# Fitting a minibinder to a head-tail adaptor protein

This site on the head-tail adaptor protein mixes oily side chains with polar and charged ones, spread over helices, strands and loops. A binder must cover the oily groups while accommodating polar neighbors that would otherwise bond with water.

Target sequence: MSNPLYTRLQATAKRLIEKYGQAGNIRRIAPPDPVTGGDGTPTDYPVKLVPMTYDQRYVDGSNVRASDRQLYISSVGLAIKPTVGDQAVTADGVTYHIIAADPNNYDGITDVVFIVQGRTNP

Starting minibinder: QKNKFTPVDFHFELFKDILDYYQEKGYKVKLSKKIEEKFKKRARKLIAGLNSKEMLKLLLKFAEEAIKN

In silico complex, binder last:
């Protein structure tokens, strides 16, 4: 049984992201068929997310770029856990490559929220 | 003014929700401006690093400060 605090925090994260965020997708690209080759197959998973700018003090042009976004993604109803190599597509159609991910899961059961670093030109 | 929602704001809202949870459990909760400012200063340093375990430790540490008498 999950800790009721983390279930509560998950619901609060969902409400905040719905209030301040936008509809988008997490895109996962399956590897190409090793026989036929070609590009991998994308699958889009609808999400609510908030793209936020990094604090300018931490922008160094290497680890954190000015165009990077810290994306706060509601975990509720999401069948996958966004990870490095996935993409986040915002409502305006901008594609962010996920280059770092932190699946705020403190009890091993409850994903409170997904927070990722997204980069447009990795 | 909705365009000003920041990662610090997000984590501060979660922090306040932890305090509400404990207040509902019967703890006396006092969130001073001093605790709020100290929390936000420490949270800014962790946010850029995507460090969820350290962020939770921070949230719980400051919640404990806010419920002591």
């Amino acid at each position: 049984m999950s800790n009721p605090l983390y279930t509560r925090l998950q619901a609060t994260a969902k409400r905040l992201i719905e209030k301040y965020g936008q509809a988008g997708n997490i895109r996962r690209i399956a590897p190409p068929d090793p026989v036929t080759g070609g590009d991998g197959t994308p699958t889009d998973y609808p999400v609510k997310l908030v793209p936020m700018t990094y604090d300018q003090r931490y922008v160094d042009g290497s680890n954190v770029r000015a165009s990077d976004r810290q994306l706060y993604i509601s975990s509720v109803g999401l069948a996958i856990k966004p990870t490095v190599g996935d993409q986040a597509v915002t409502a305006d159609g901008v594609t962010y490559h996920i280059i770092a991910a932190d699946p705020n899961n403190y009890d091993g059961i409850t994903d409170v929220v997904f927070i990722v670093q997204g980069r447009t030109n990795p | 003014q909705k365009n000003k929602f920041t990662p610090v704001d997000f984590h501060f809202e979660l922090f306040k929700d932890i305090l509400d949870y404990y207040q509902e459990k019967g703890y006396k909760v006092k969130l001073s401006k001093k605790i709020e400012e100290k929390f936000k200063k420490r949270a800014r340093k962790l946010i850029a690093g995507l460090n969820s375990k350290e962020m939770l430790k921070l949230l719980l540490k400051f919640a404990e400060e806010a419920i002591k008498n």

Every structure and binding effect described here is a computational prediction, not a measurement. All changes are in the binder. Each mutant is built on, and compared with, the best design so far, called the template.

## p.Tyr22Arg, p.Glu24Leu, p.Arg44Tyr and p.Asn51Ile

The short version: much worse predicted binding. Leu24 cannot keep Glu24's salt bridge to target Arg8, and the backbone hydrogen bond from binder Ile47 to target Gln70 disappears. These losses may outweigh removing Arg44's like charge near target Arg57 and adding Ile51's contact with target Val64. The starting design remains the template.

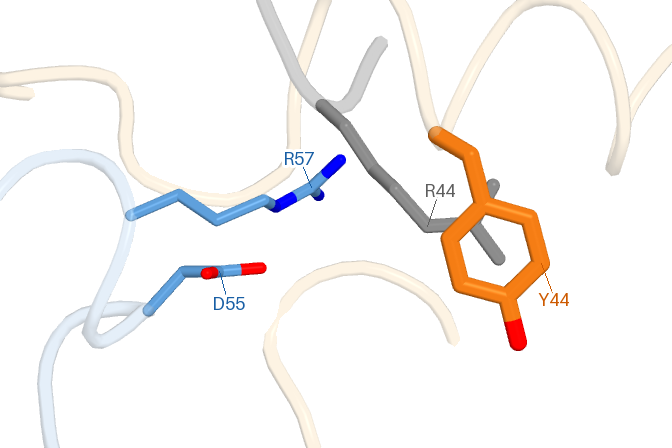
The change p.Arg44Tyr near target Asp55 and Arg57, with the old side chain gray, the new one orange and target residues blue. Only one of the repeated predictions is pictured each time, with dashes for its possible hydrogen bonds; the description keeps to bonds found in a majority of the models.

## p.Asn3His and p.Asp17Thr

Model output: improved predicted binding to the target. Thr17 gives up Asp17's salt bridge to target Arg8 but still hydrogen-bonds to target Thr12 and rests against Leu9. A small, uncharged side chain may suit this partly oily spot, although His3, without a steady contact here, could also contribute. Both changes enter the template.

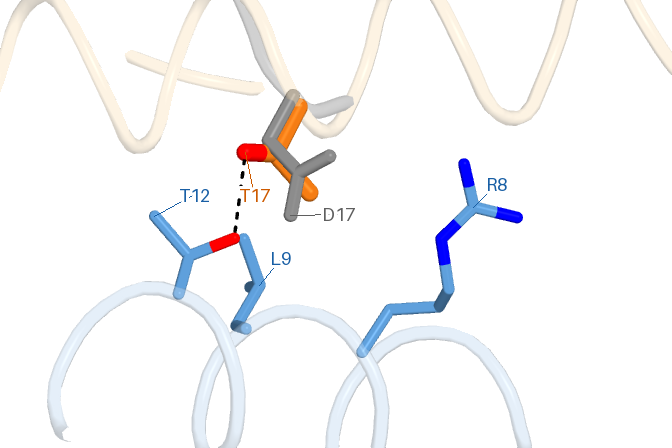
The change p.Asp17Thr with target Arg8, Leu9 and Thr12.

## p.Gln1Ser, p.Asp20Lys, p.Glu24Asp and p.Gly49Lys

The predicted effect on binding is favorable. The shorter Asp24 preserves the salt bridge to target Arg8, and binder Tyr21 regains contact with that arginine. Lys20 only grazes it, while Ser1 and Lys49 have no steady partners, so the contacts do little to explain the gain. All four changes are carried forward.

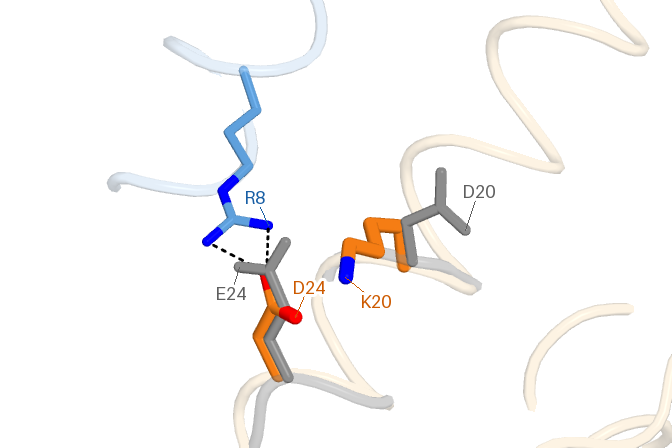
The changes p.Glu24Asp and p.Asp20Lys with target Arg8.

## p.Phe5Arg, p.Phe10Tyr, p.Lys45Arg and p.Leu60Pro

If these changes were made, binding would be expected to suffer severely. Arg5 hydrogen-bonds to target Tyr20 but abandons Leu16 and Met52, while Tyr10 shifts off target Ala13 and Val113. Pro60 may distort the third helix, where binder Ser52 loses its backbone bond to target Asp102. The template stays.

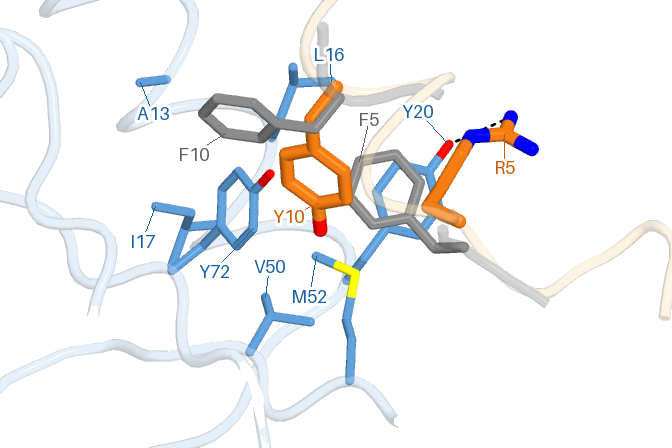
The changes p.Phe10Tyr and p.Phe5Arg among target Leu16, Ile17, Tyr20, Met52 and Tyr72.

## p.Phe5Met, p.Lys49Ala, p.Leu56Phe and p.Glu64Gln

With these changes, recognition of the target is expected to continue essentially unaltered. Met5 covers target Leu16, Tyr20 and Met52 as Phe5 does, and Phe56 inherits Leu56's contacts with target Tyr6 and Tyr106. Both swaps preserve hydrophobic character, and the other positions lack steady contacts. Nothing is adopted.

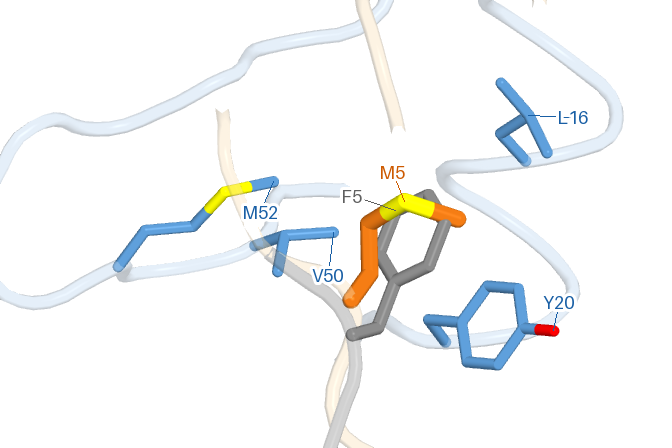
The change p.Phe5Met with target Leu16, Tyr20, Val50 and Met52.

## p.Phe10Pro and p.Leu60Val

The short version: binding is predicted to be far weaker. Phe10 nestles among target Ala13, Leu16, Ile17, Tyr72 and Val113, whereas Pro10 merely brushes Leu16, and the binder shifts position. Emptying this pocket and putting proline in a helix is the likelier cause, since position 60 is peripheral. The template stands.

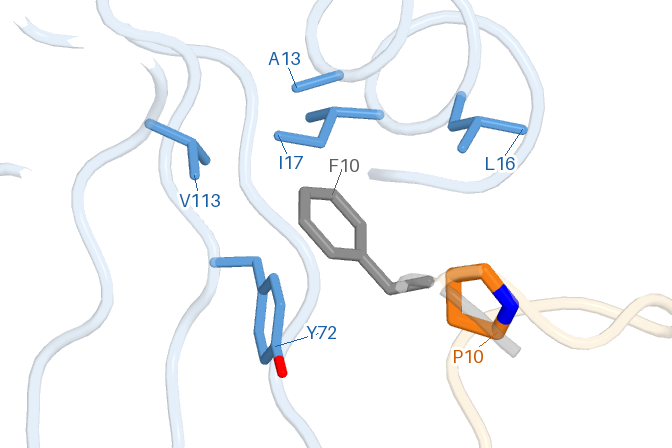
The change p.Phe10Pro among target Ala13, Leu16, Ile17, Tyr72 and Val113.

## p.Phe5Met, p.Thr17Glu, p.Asp24Arg and p.Lys45Tyr

Model output: binding is predicted to be impaired. Glu17 reaches target Arg15 for a salt bridge but loses Thr17's hydrogen bond to Thr12. Arg24 replaces attraction to target Arg8 with likely repulsion, and Met5 slips off target Leu16. Any of these could contribute, and the mutant is dropped.

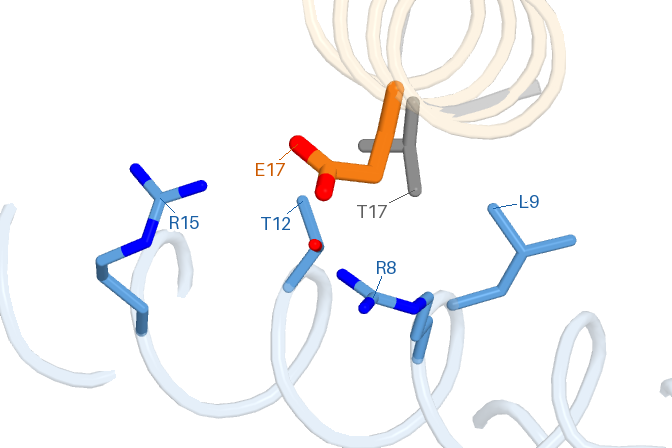
The change p.Thr17Glu with target Arg8, Leu9, Thr12 and Arg15.

## p.Phe5Met and p.Ile18Val

This pair has no clear predicted effect. Met5 retains Phe5's partners. Val18, a carbon shorter than isoleucine, loses target Leu9 but holds Leu5, apparently an affordable trim. The template is unchanged.

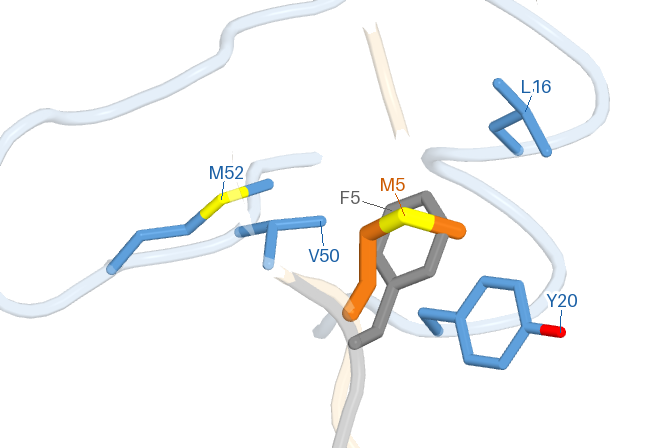
The change p.Phe5Met beside target Leu16, Tyr20 and Met52.

## p.Thr6Met, p.Ile18Leu, p.Tyr21Met and p.Ser52Tyr

If this mutant were made, predicted binding would be compromised. Bulky Tyr52 trades serine's hydrogen bonds to target Asp102 for bonds to Gln70 and Tyr106, while binder Ile47 loses its own bond to Gln70. Leu18 largely withdraws from target Leu5 and Leu9, and Met21 loses target Pro4. With both regions disturbed, the cause is uncertain. None is kept.

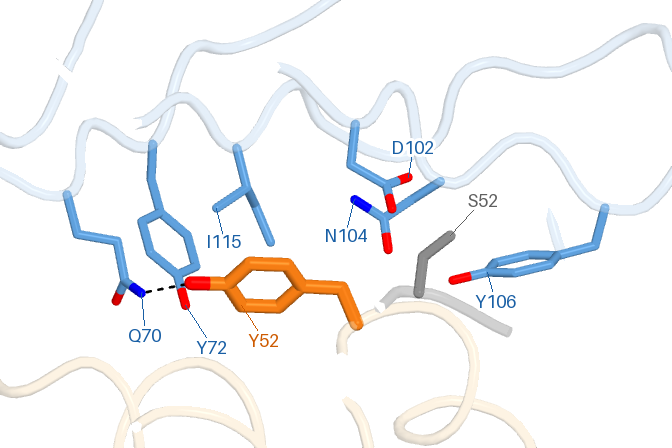
The change p.Ser52Tyr with target Gln70, Asp102, Asn104, Tyr106 and Ile115.

## p.Phe10Tyr, p.Lys20Arg, p.Asp24Ala and p.Lys45Glu

Should these changes be made, predicted recognition will stay about the same. Tyr10 keeps most of Phe10's pocket, though not target Ile17, so this swap alone probably does not explain the earlier large drop. Ala24 forfeits the salt bridge to target Arg8, suggesting it is dispensable, and Arg20 approaches target Arg15 without evident cost. The template stays.

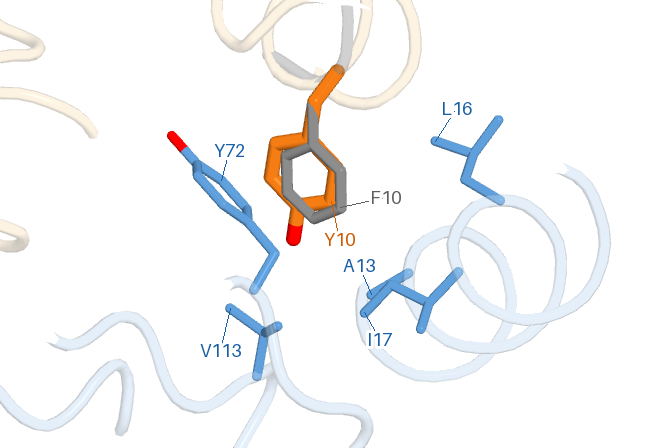
The change p.Phe10Tyr among target Ala13, Leu16, Ile17, Tyr72 and Val113.

## p.Lys4His and p.Lys25Leu

The short version: likely no change in predicted binding. Neither position steadily touches the target before or after. Binder His11 loses contact with target Tyr72, apparently harmlessly. Neither change is retained.

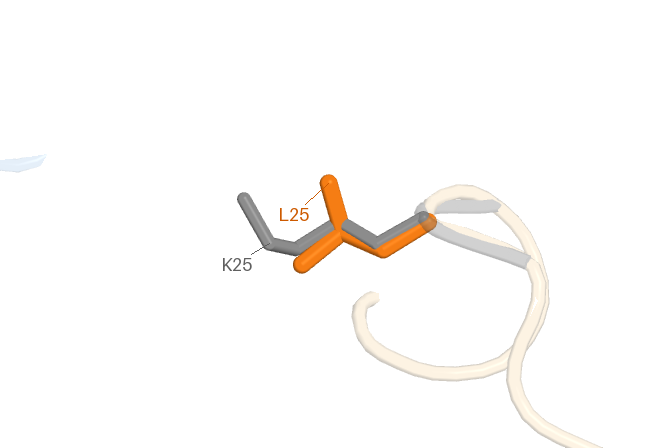
The change p.Lys25Leu, with no target residue close enough to draw.

## p.Leu14Phe, p.Tyr21Phe, p.Asn51Gly and p.Ser52Arg

Model output: binding is predicted to be weaker. Phe14 extends leucine's reach to target Ala13, Val112 and Val113, and Phe21 keeps tyrosine's partners. Arg52 forms a salt bridge with target Asp102 but loses serine's hydrogen bonds. Nearby, binder Leu50 leaves target Ala100 and Ile115, and Ile47's bond breaks again. A larger residue 52 or flexible Gly51 may unseat this loop. The template stands.

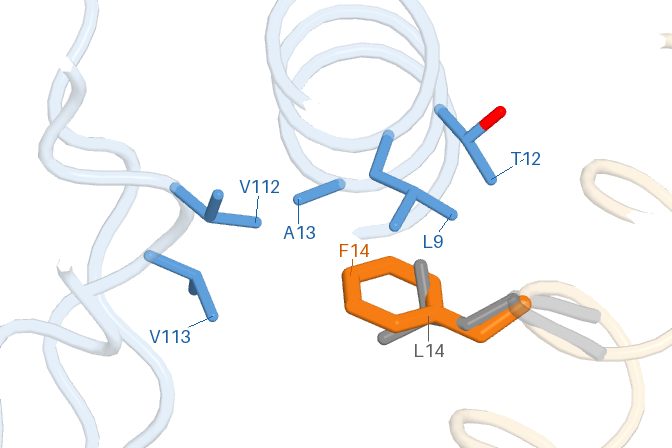
The change p.Leu14Phe with target Leu9, Thr12, Ala13, Val112 and Val113.

## p.Phe5Trp, p.Leu14Ile, p.Ile18Ala and p.Tyr21Gln

The predicted effect is strongly unfavorable. Ala18 scarcely reaches target Leu5 and Leu9, and Gln21 loses target Pro4 while gaining a hydrogen bond to Arg8. Trp5 exchanges target Leu16 for Val50, and Ile14 adds target Ala13. Thinner hydrophobic cover over the target's helix is a plausible cause. The mutant is set aside.

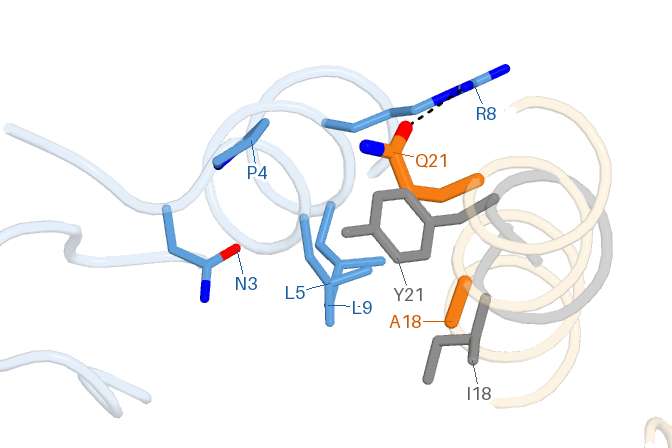
The changes p.Tyr21Gln and p.Ile18Ala with target Pro4, Leu5, Arg8 and Leu9.

## p.Phe5Met, p.Lys25Leu, p.Lys45Glu and p.Leu56Phe

If these changes were made, binding would be expected to change little. Met5 and Phe56 again preserve their predecessors' hydrophobic contacts. Leu25 has no steady partner, and residue 45 only skims target Tyr58 with either charge. Nothing is carried forward.

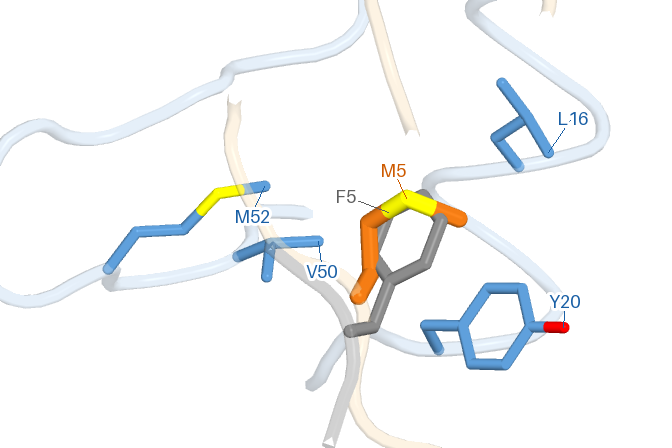
The change p.Phe5Met near target Leu16, Tyr20, Val50 and Met52.

## p.Pro7Glu, p.Lys20Leu, p.Leu50Phe and p.Lys53Arg

Should these changes be made, recognition is predicted to deteriorate. Phe50 gains target Tyr54 but loses Ala100, Ile115 and Val116, suggesting that a ring fits less well than leucine. Glu7 keeps proline's partners but puts charge against target Met52 and Tyr72. Arg53's new backbone bonds to target Asp102 and Tyr106 apparently cannot compensate. The template stays.

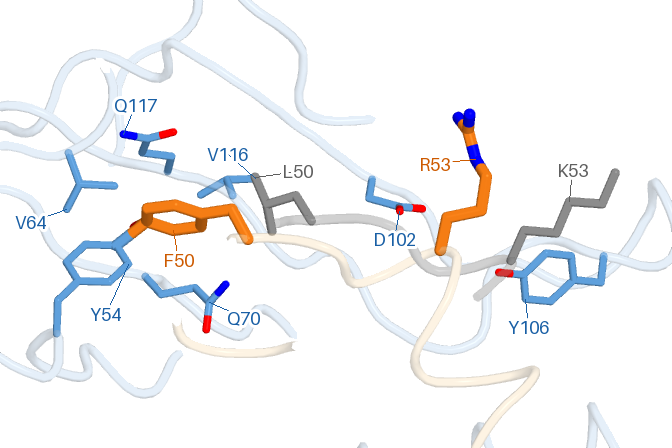
The changes p.Leu50Phe and p.Lys53Arg with target Tyr54, Gln70, Asp102, Tyr106 and Val116.

## p.Lys4His and p.Tyr22Phe

The short version: predicted binding is about the same. Neither position engages the target steadily, so losing a charge and a hydroxyl seems to matter little. Binder His11 again releases target Tyr72. Neither change is adopted.

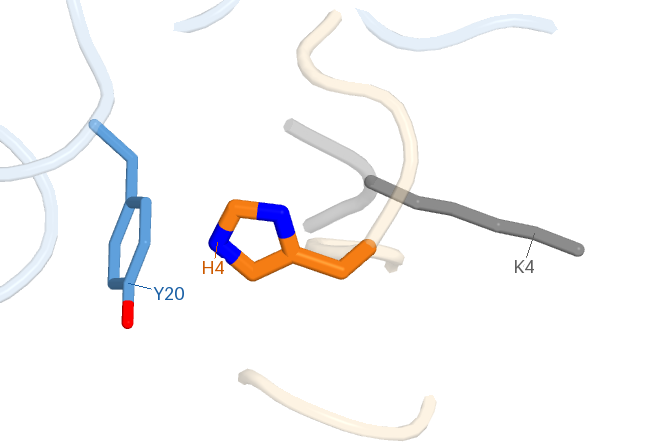
The change p.Lys4His near target Tyr20.

## p.Lys4His and p.Ile18Val

Model output: computed binding is essentially unaltered. His4 makes no steady contact, and Val18 again keeps target Leu5 while losing Leu9. Valine seems large enough here, but offers no gain, so the template stays.

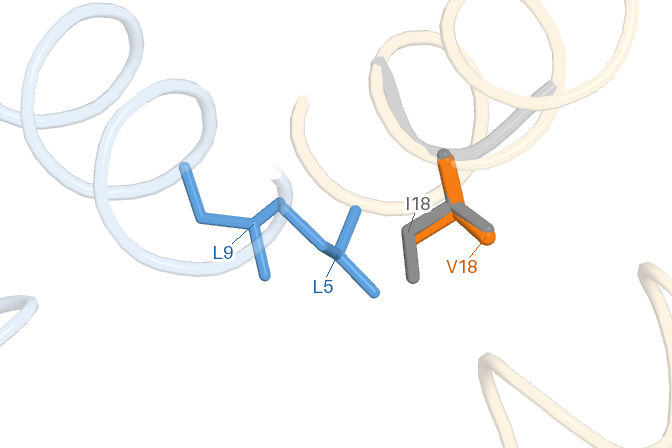
The change p.Ile18Val with target Leu5 and Leu9.

## The final design

The best design is the third mutant, which combines p.Gln1Ser, p.Asn3His, p.Asp17Thr, p.Asp20Lys, p.Glu24Asp and p.Gly49Lys. It is predicted to bind better than the starting design. Its interface is modelled confidently, and in this final model His3 also touches target Tyr20.

Final sequence: SKHKFTPVDFHFELFKTILKYYQDKGYKVKLSKKIEEKFKKRARKLIAKLNSKEMLKLLLKFAEEAIKN

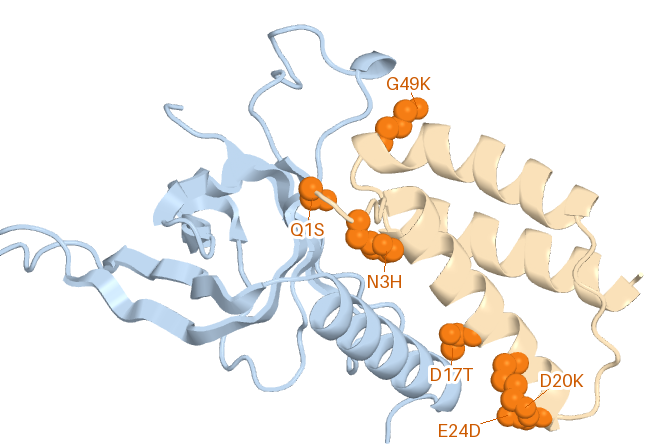
The final complex, with the target pale blue, the binder pale orange and side chains that differ from the start as orange spheres.

## What this target wants from a binder

Because the changes come in groups, preferences at individual positions are inferences. The predictions favor a hydrophobic strip along the binder's first helix and preceding loop. Position 5 takes phenylalanine or methionine, and position 10 an aromatic ring for the pocket around target Leu16 and Tyr72. Leu14, isoleucine or valine at 18, and Tyr21 cover the stretch from target Pro4 to Thr12. Small, neutral Thr17 suits target Thr12, while an acid at 24 complements target Arg8 but appears optional.

Across the target's strands and loops, the predictions favor Leu50 against target Ala100 and Ile115, a small Ser52 bonded to target Asp102, and Ile47's backbone bonded to target Gln70. Leucine or phenylalanine at 56 covers target Tyr6 and Tyr106.

They disfavor mutants that add proline within helices, place charge at binder positions 5 or 7, set arginine at 24, strip bulk from 18 and 21 together, or enlarge 50 or 52. New salt bridges and hydrogen bonds do not appear to repay the loss of a close fit.